Interviewer: The target is YunG from Hyphomicrobiales, with this sequence: MTFEDEMRVLTCLTEAWSAESSSQWSPHNPAAGQCGVTAALVQDRFGGRILKTRIGSSFHYYNEIAGRRIDFTESQFDEPPDPEDRPALRDEAAADGTPAQFAALTARFDAAWRRRKQGSS

The starting minibinder is: MEKLLKFFKEIENSSENEAKHKFRFYAQREIAAQMLEEQAEKGISPENPDISGVEDLLFEYVGYFRDFLEYLKKKRKNQ

Modelled complex:
Amino acid sequence: MTFEDEMRVLTCLTEAWSAESSSQWSPHNPAAGQCGVTAALVQDRFGGRILKTRIGSSFHYYNEIAGRRIDFTESQFDEPPDPEDRPALRDEAAADGTPAQFAALTARFDAAWRRRKQGSS
Amino acid sequence: MEKLLKFFKEIENSSENEAKHKFRFYAQREIAAQMLEEQAEKGISPENPDISGVEDLLFEYVGYFRDFLEYLKKKRKNQ
């Protein structure tokens, strides 16, 4: 995945994140509270592994694609978390949210992705 | 632009991968801040943000960042 591809994914995710994919969503922090469902979606669409690191009493989930760490939801924190790069299963990451939250994120992301693919032909 | 140039100076000594990582974080935070400021100036409700200008700004920042990475590569080869 090229850097430009990463930024395109980030743009589509920013459009996809909503109150329906996370109860913590706000315009000030659109990535908040949805790292698990985001990591699962990214793995489903682009492959690679899901990684995690501990933050307080819980885990923060992110991705490894083509051997490179990439964290699309790190902006929810005031400072980037320290990446322990611990492996995580897809079902573990998806279960960090609800099935309804994952479905909402997926539908919105796919719609945003299709719009850009159609507009850039 | 003053913020972006300050940011580039702050990451000037980072590896390329570290610089990309810091840029993604910076861009995500700047997009959120600019969305809020632009919506407030236009009177748009935060529940229905207008993101049309945010995409253009993001890709403009990516362009500047690519130029910055090329500058670093040339600088490091000449040292």
């Amino acid at each position: 995945m090229t850097f430009e591809d990463e930024m395109r994914v980030l743009t589509c995710l920013t459009e996809a994140w909503s109150a329906e994919s996370s109860s913590q969503w706000s315009p000030h922090n659109p990535a908040a509270g949805q790292c698990g469902v985001t990591a699962a979606l990214v793995q489903d669409r682009f492959g690679g592994r899901i990684l995690k690191t501990r933050i307080g009493s819980s885990f923060h989930y992110y991705n490894e694609i083509a051997g490179r760490r990439i964290d699309f939801t790190e902006s929810q924190f005031d400072e980037p978390p320290d990446p322990e790069d611990r492996p995580a299963l897809r079902d573990e990451a998806a279960a960090d949210g609800t099935p309804a939250q994952f479905a909402a994120l997926t539908a919105r992301f796919d719609a945003a992705w299709r719009r850009r693919k159609q507009g850039s032909s | 632009m003053e913020k972006l140039l300050k940011f580039f100076k702050e990451i000037e000594n980072s590896s390329e991968n570290e610089a990309k990582h810091k840029f993604r974080f910076y861009a995500q935070r700047e997009i959120a801040a600019q969305m809020l400021e632009e919506q407030a100036e236009k009177g748009i409700s935060p529940e229905n943000p207008d993101i049309s200008g945010v995409e253009d700004l993001l890709f403009e920042y990516v362009g500047y960042f690519r130029d910055f990475l090329e500058y670093l590569k040339k600088k490091r080869k000449n040292q």

All structures and binding changes here are computed, not measured.

What happens with the binder mutations Q28I and E55F?

Designer: They are predicted to diminish binding. Binder Q28 hydrogen-bonds to the backbone of target F72, and binder E55 forms a salt bridge with target R116. Hydrophobic replacements can do neither, though the variant cannot be placed reliably, so its contacts are unknown. The starting design remains the parent, the best so far.

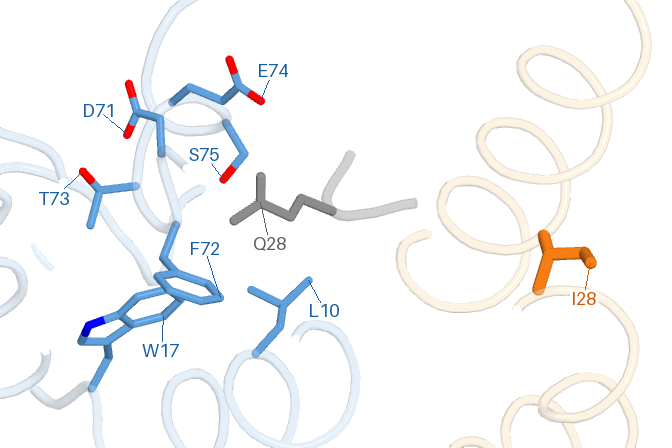
Q28I overlaid on the parent's pose near target L10, F72 and S75, with the old side chain gray, the new one orange and target residues blue. These views use one predicted model apiece and draw its polar contacts as dashes; a bond that most other predictions lack is treated as absent in the text.

Interviewer: What about N17Q with H21D?

Designer: The predicted effect is strongly positive. Binder H21 hydrogen-bonds to target E74, whereas D21 forms a salt bridge with target R68, against which the longer binder Q17 also rests. Charge pairing plausibly helps, but the mutations arrive together, and the binder's loop also gains contacts with target A19, E20 and R108. This becomes the parent.

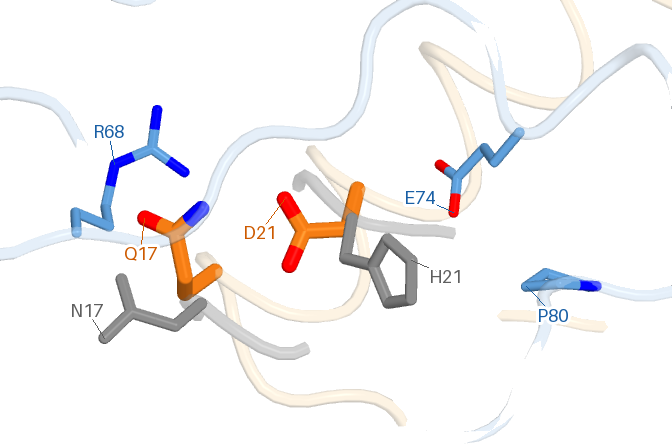
H21D and N17Q beside target R68, E74 and P80.

Interviewer: How do N48E and E55S fare?

Designer: They are predicted to diminish binding. Binder position 48 loses its hydrogen bond to target R108, and position 55 trades the salt bridge with target R116 for a hydrogen bond to target E15. That may be a poor exchange, and other loop contacts disappear too.

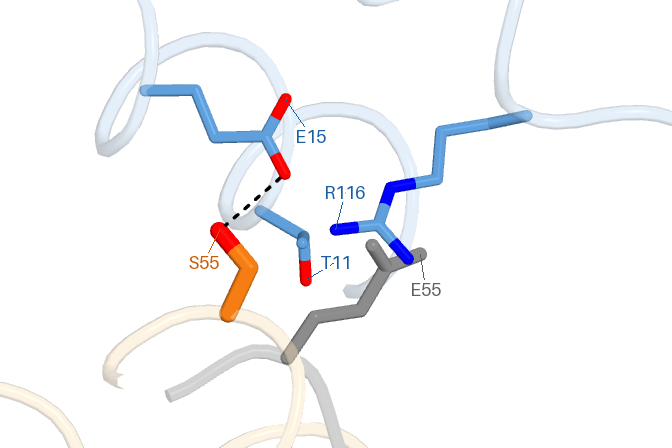
E55S with target T11, E15 and R116.

Interviewer: And P49L, in the binder's loop?

Designer: Its predicted effect is negative. Proline lies against target S18 and W25, while leucine keeps only W25. The loop also lets go of target A19, E20 and R108, suggesting that proline's rigidity helps hold it in shape.

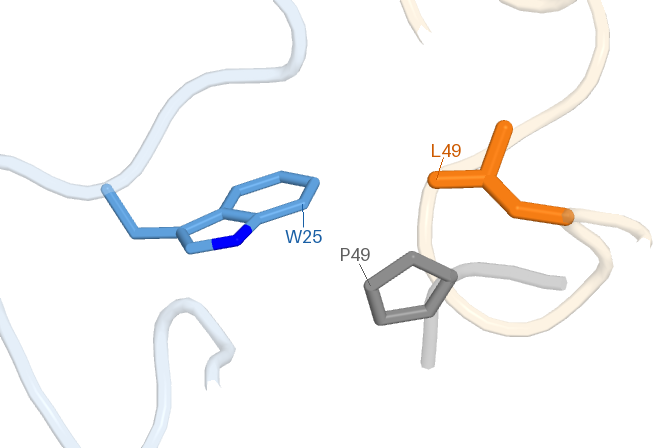
P49L near target W25, with the old binder overlaid on the new pose.

Interviewer: What does I51R do in helix 3?

Designer: It is expected to diminish binding. Isoleucine contacts T14 and E15 on a target helix. Arginine keeps only E15 and forms no salt bridge despite the opposite charge, so it may give up a useful nonpolar contact for little return. Several loop contacts also go.

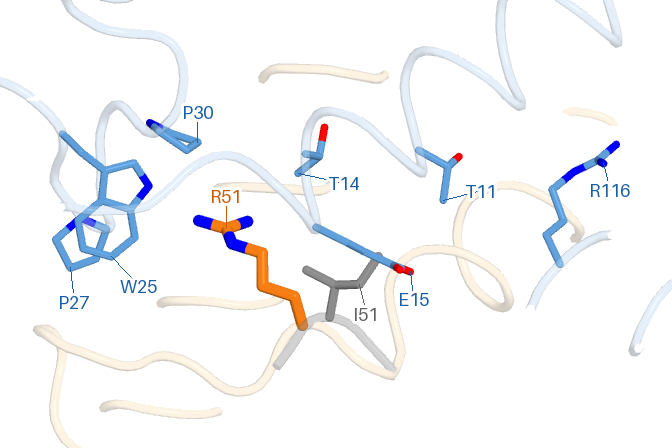
I51R among target T11, T14 and E15.

Interviewer: What comes of R29K with A33K?

Designer: Binding is predicted to diminish. Lysine at binder position 29 keeps the hydrogen bonds to the backbone of target S75 and F77 but loses the salt bridge to target D78. At position 33, lysine loses alanine's contacts with target H28 and P30. Either loss could matter.

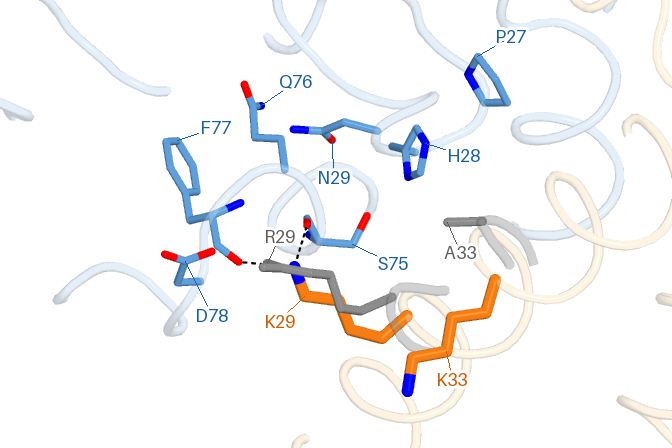
R29K and A33K near target H28, S75, F77 and D78.

Interviewer: How about I51Y?

Designer: The computed effect is negative. Tyrosine touches target T14 and E15 just as isoleucine does, but the binder shifts and its loop loses contacts. Together with the arginine result, this suggests that position 51 accommodates large side chains poorly.

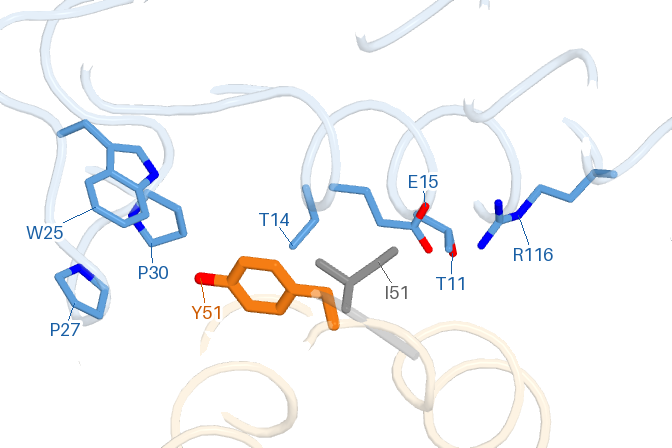
I51Y with target T14, E15 and W25.

Interviewer: What about a round combining Q17N, A32Y and S52D?

Designer: It is predicted to boost binding greatly. Alanine at binder position 32 only grazes target T14, while tyrosine spans target T14 and P30, apparently filling unused space. Binder D52 adds a salt bridge to target R115 where serine has no stable partner. Position 17 reverts to asparagine and largely withdraws from target R68. The credit cannot be divided, and all three pass into the new parent.

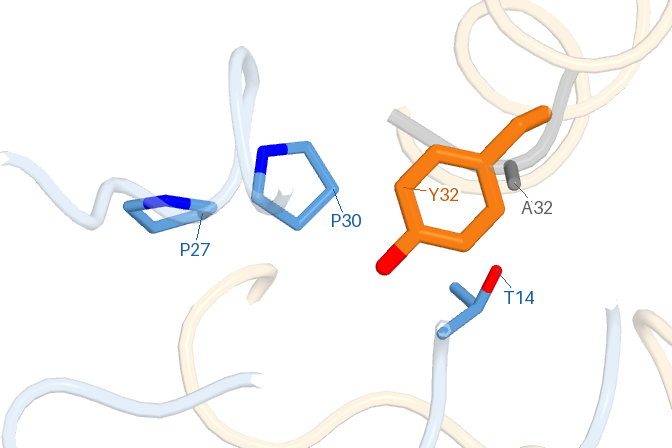
A32Y beside target T14, P27 and P30.

Interviewer: How do N17E and Q28R compare with that parent?

Designer: Their predicted effect is sharply negative. Binder E17 has no lasting contact. Binder R28 gains salt bridges to target E6 and E74 but gives up glutamine's hydrogen bonds to target F72 and S75, and binder D21 loses target R68. The new charge pairs may come at the expense of the existing polar network.

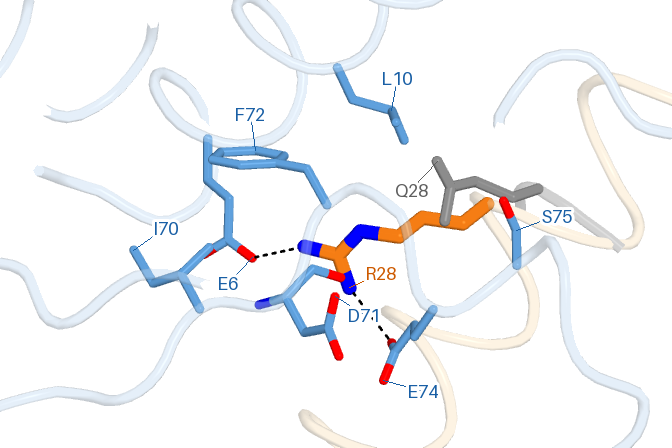
Q28R among target E6, L10, F72 and E74.

Interviewer: And F25S with Q28S?

Designer: The pair is predicted to diminish binding. Binder F25 lies across target E74, S75, E79 and P80, while binder Q28 combines its hydrogen bonds with packing against target L10. Both serines only skim the surface, so they are probably too short.

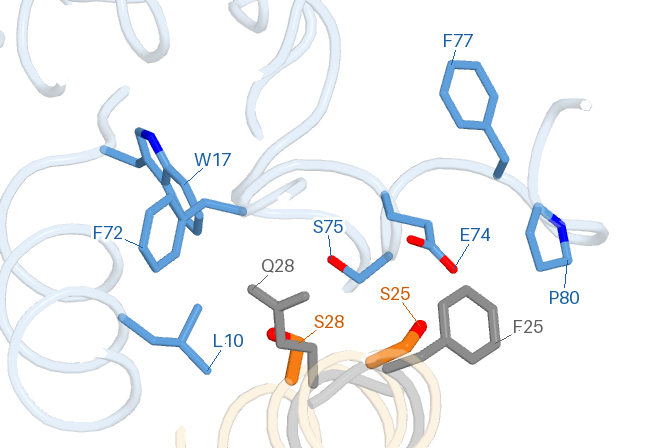
F25S and Q28S with target L10, E74, S75 and P80.

Interviewer: What happens with D21N, R29E and I51V?

Designer: The modelled effect is negative. Binder N21 hydrogen-bonds to target R68 in place of the salt bridge. Binder E29 loses arginine's backbone hydrogen bonds and its pairing with target D78, while binder V51 still touches target E15. Reversing a charge beside an acidic loop is a plausible cause, though it is not isolated here.

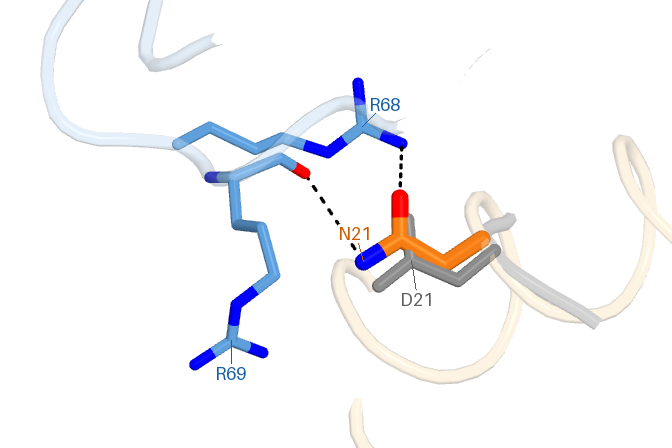
D21N beside target R68 and R69.

Interviewer: What does R29K do alone?

Designer: It is predicted to diminish binding. Lysine again keeps the backbone hydrogen bonds to target S75 and F77 and misses target D78, and binder R24 loses its bond to target D71. Positive charge alone seems insufficient: arginine's broad guanidinium group can engage backbone and carboxylate at once.

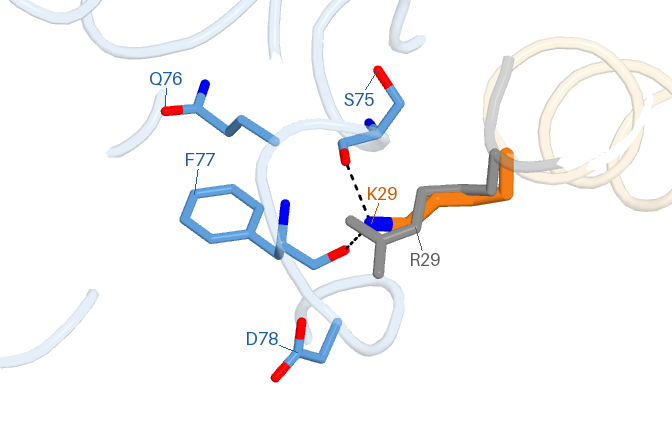
R29K with target S75, F77 and D78.

Interviewer: How about R24L and F25Y?

Designer: Predicted binding is essentially unchanged, so the parent stays. Binder L24 gives up salt bridges to target E6 and E74 but nestles against target M7, L10 and F72. Binder Y25 adds hydrogen bonds to the backbone of target F77 and D78. Gains and losses may cancel, so neither mutation is necessarily neutral alone.

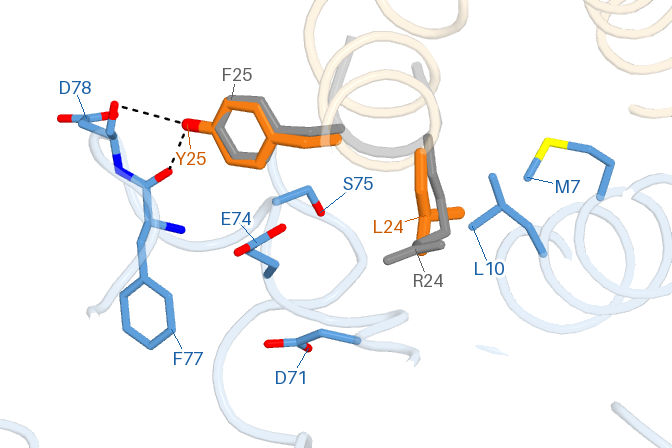
R24L and F25Y near target M7, L10, F77 and D78.

Interviewer: What follows from D21Y with Y32F?

Designer: Binding is predicted to diminish steeply. Binder position 21 swaps its salt bridge with target R68 for a hydrogen bond to target E74, as the original histidine had. Binder F32 keeps target T14 but touches L10 instead of P30, and binder D52 loses target R115. The cost may come from undoing several contacts that accompanied the earlier gains.

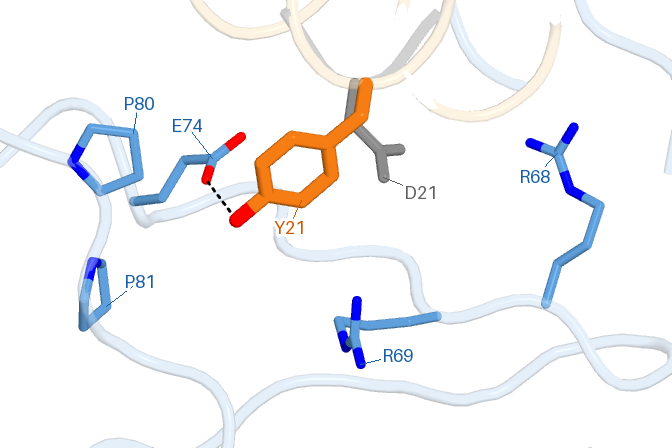
D21Y among target R68, E74 and P80.

Interviewer: And F59I, F65I and R66K along helix 3?

Designer: The predicted effect is strongly negative. Binder F59 covers target M7 and R8, whereas isoleucine there touches target E4. Binder I65 still meets target F3, and binder K66 gains contact with F3 and a salt bridge to E4. Losing two aromatic rings against this target helix may outweigh those additions.

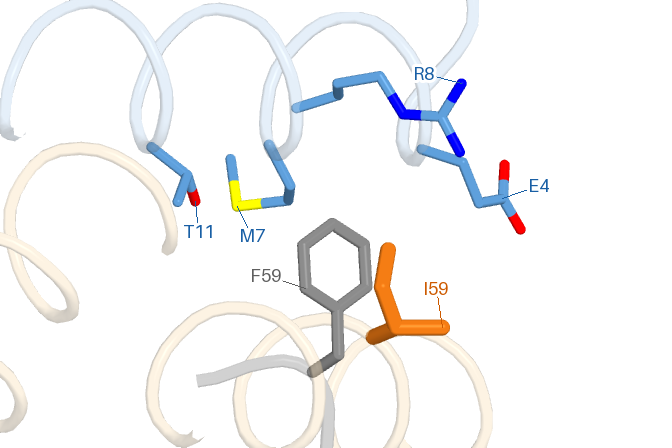
F59I with target E4, M7 and R8.

Interviewer: How do N17S and Y32V fare?

Designer: They are expected to diminish binding. Binder S17 loses an already faint contact with target R68. Binder V32 touches target L10 and T14 but not P30, so it probably lacks tyrosine's reach. The salt bridge from binder D21 also disappears, which complicates the explanation.

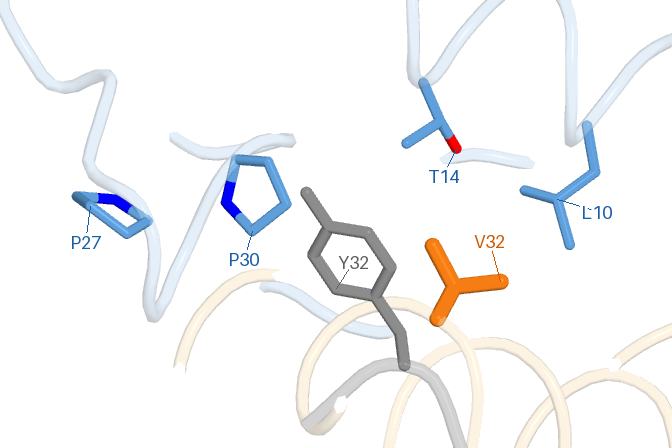
Y32V near target L10, T14 and P30.

Interviewer: What about R24G?

Designer: That is predicted to diminish binding severely. Binder R24 pairs with target E6 and E74, hydrogen-bonds to the backbone of target D71, and lies against target M7, I70 and F72. Glycine removes nearly all of this and may also loosen helix 2. The leucine variant retains packing here, which may partly explain why it holds up.

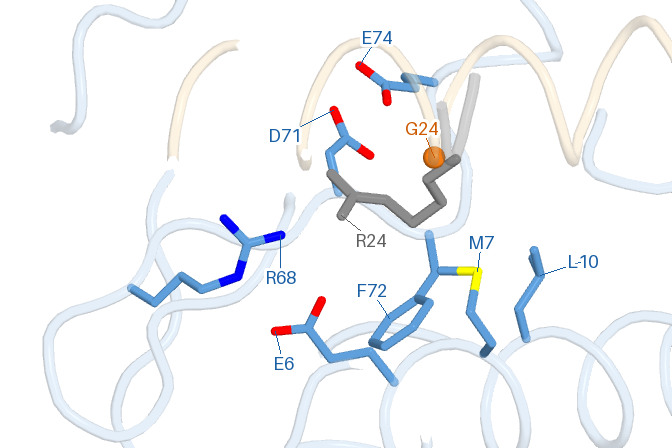
R24G among target E6, M7, D71, F72 and E74.

Interviewer: What does V54F do?

Designer: Its predicted effect is positive. Valine makes no consistent contact, while phenylalanine reaches target T14, probably adding buried surface. Binder Y32 also gains a hydrogen bond to the backbone of target P27, and binder D52 pairs with target R116, although it now sits near the like-charged target E15. This becomes the parent.

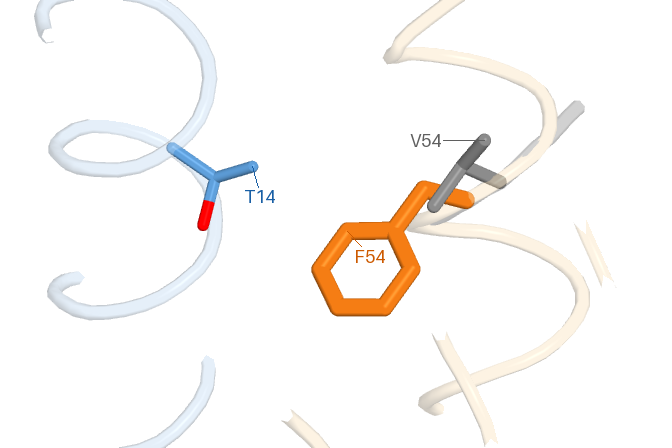
V54F beside target T14.

Interviewer: And R29A with E55D?

Designer: Together they are predicted to diminish binding. Binder D55 preserves the salt bridges to target R8 and R116 and adds a hydrogen bond to target T11. Binder A29 loses all of arginine's hold on target S75, F77 and D78, making it the likelier cause, in line with R29K alone.

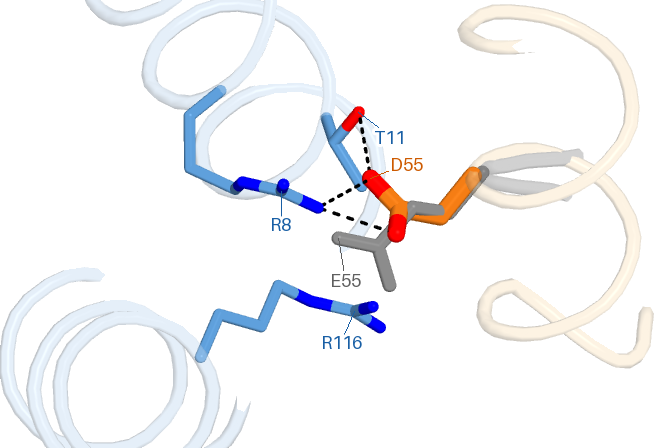
E55D with target R8, T11 and R116.

Interviewer: Which design comes out best overall?

Designer: The one carrying H21D, A32Y, S52D and V54F, which together are predicted to boost binding greatly over the start. Its sequence is: MEKLLKFFKEIENSSENEAKDKFRFYAQREIYAQMLEEQAEKGISPENPDIDGFEDLLFEYVGYFRDFLEYLKKKRKNQ

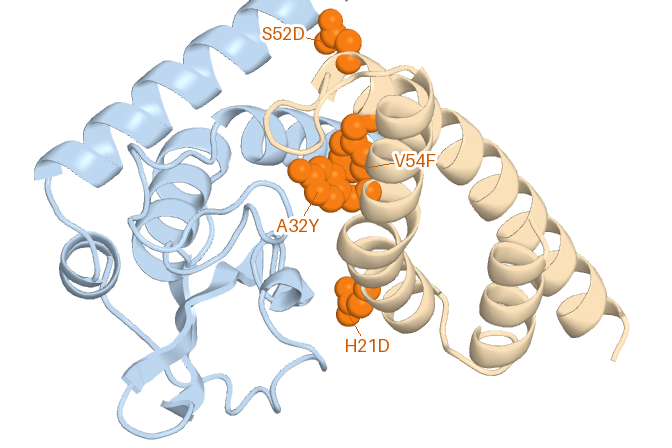
The whole final complex, with the target pale blue, the binder pale orange and side chains that differ from the start as orange spheres.

Interviewer: What does this target want from a binder?

Designer: On binder helix 2, the predictions favor aspartate at 21 facing target R68, arginine at 24 for target E6, E74 and the nonpolar patch around M7, and arginine at 29 for target D78 and the nearby backbone. They also favor an aromatic ring at 25, glutamine at 28 for hydrogen bonding, and tyrosine at 32 spanning target T14 and P30. Leucine at 24 is tolerated alongside tyrosine at 25.

On helix 3, they favor isoleucine at 51, acidic residues at 52 and 55 for target R115, R116 and R8, and phenylalanines at 54, 59 and 65 against target T14, M7 and F3 respectively. The evidence is most direct at binder positions 24, 29, 49, 51 and 54, since the rest comes from combined mutations.

The predictions argue against shrinking helix 2's contact residues to glycine, alanine or serine, replacing binder R29 even with lysine, swapping the loop's P49 for leucine, or putting bulky residues at 28 or 51. They favor new contacts that leave the existing network of salt bridges and hydrogen bonds around helix 2 intact.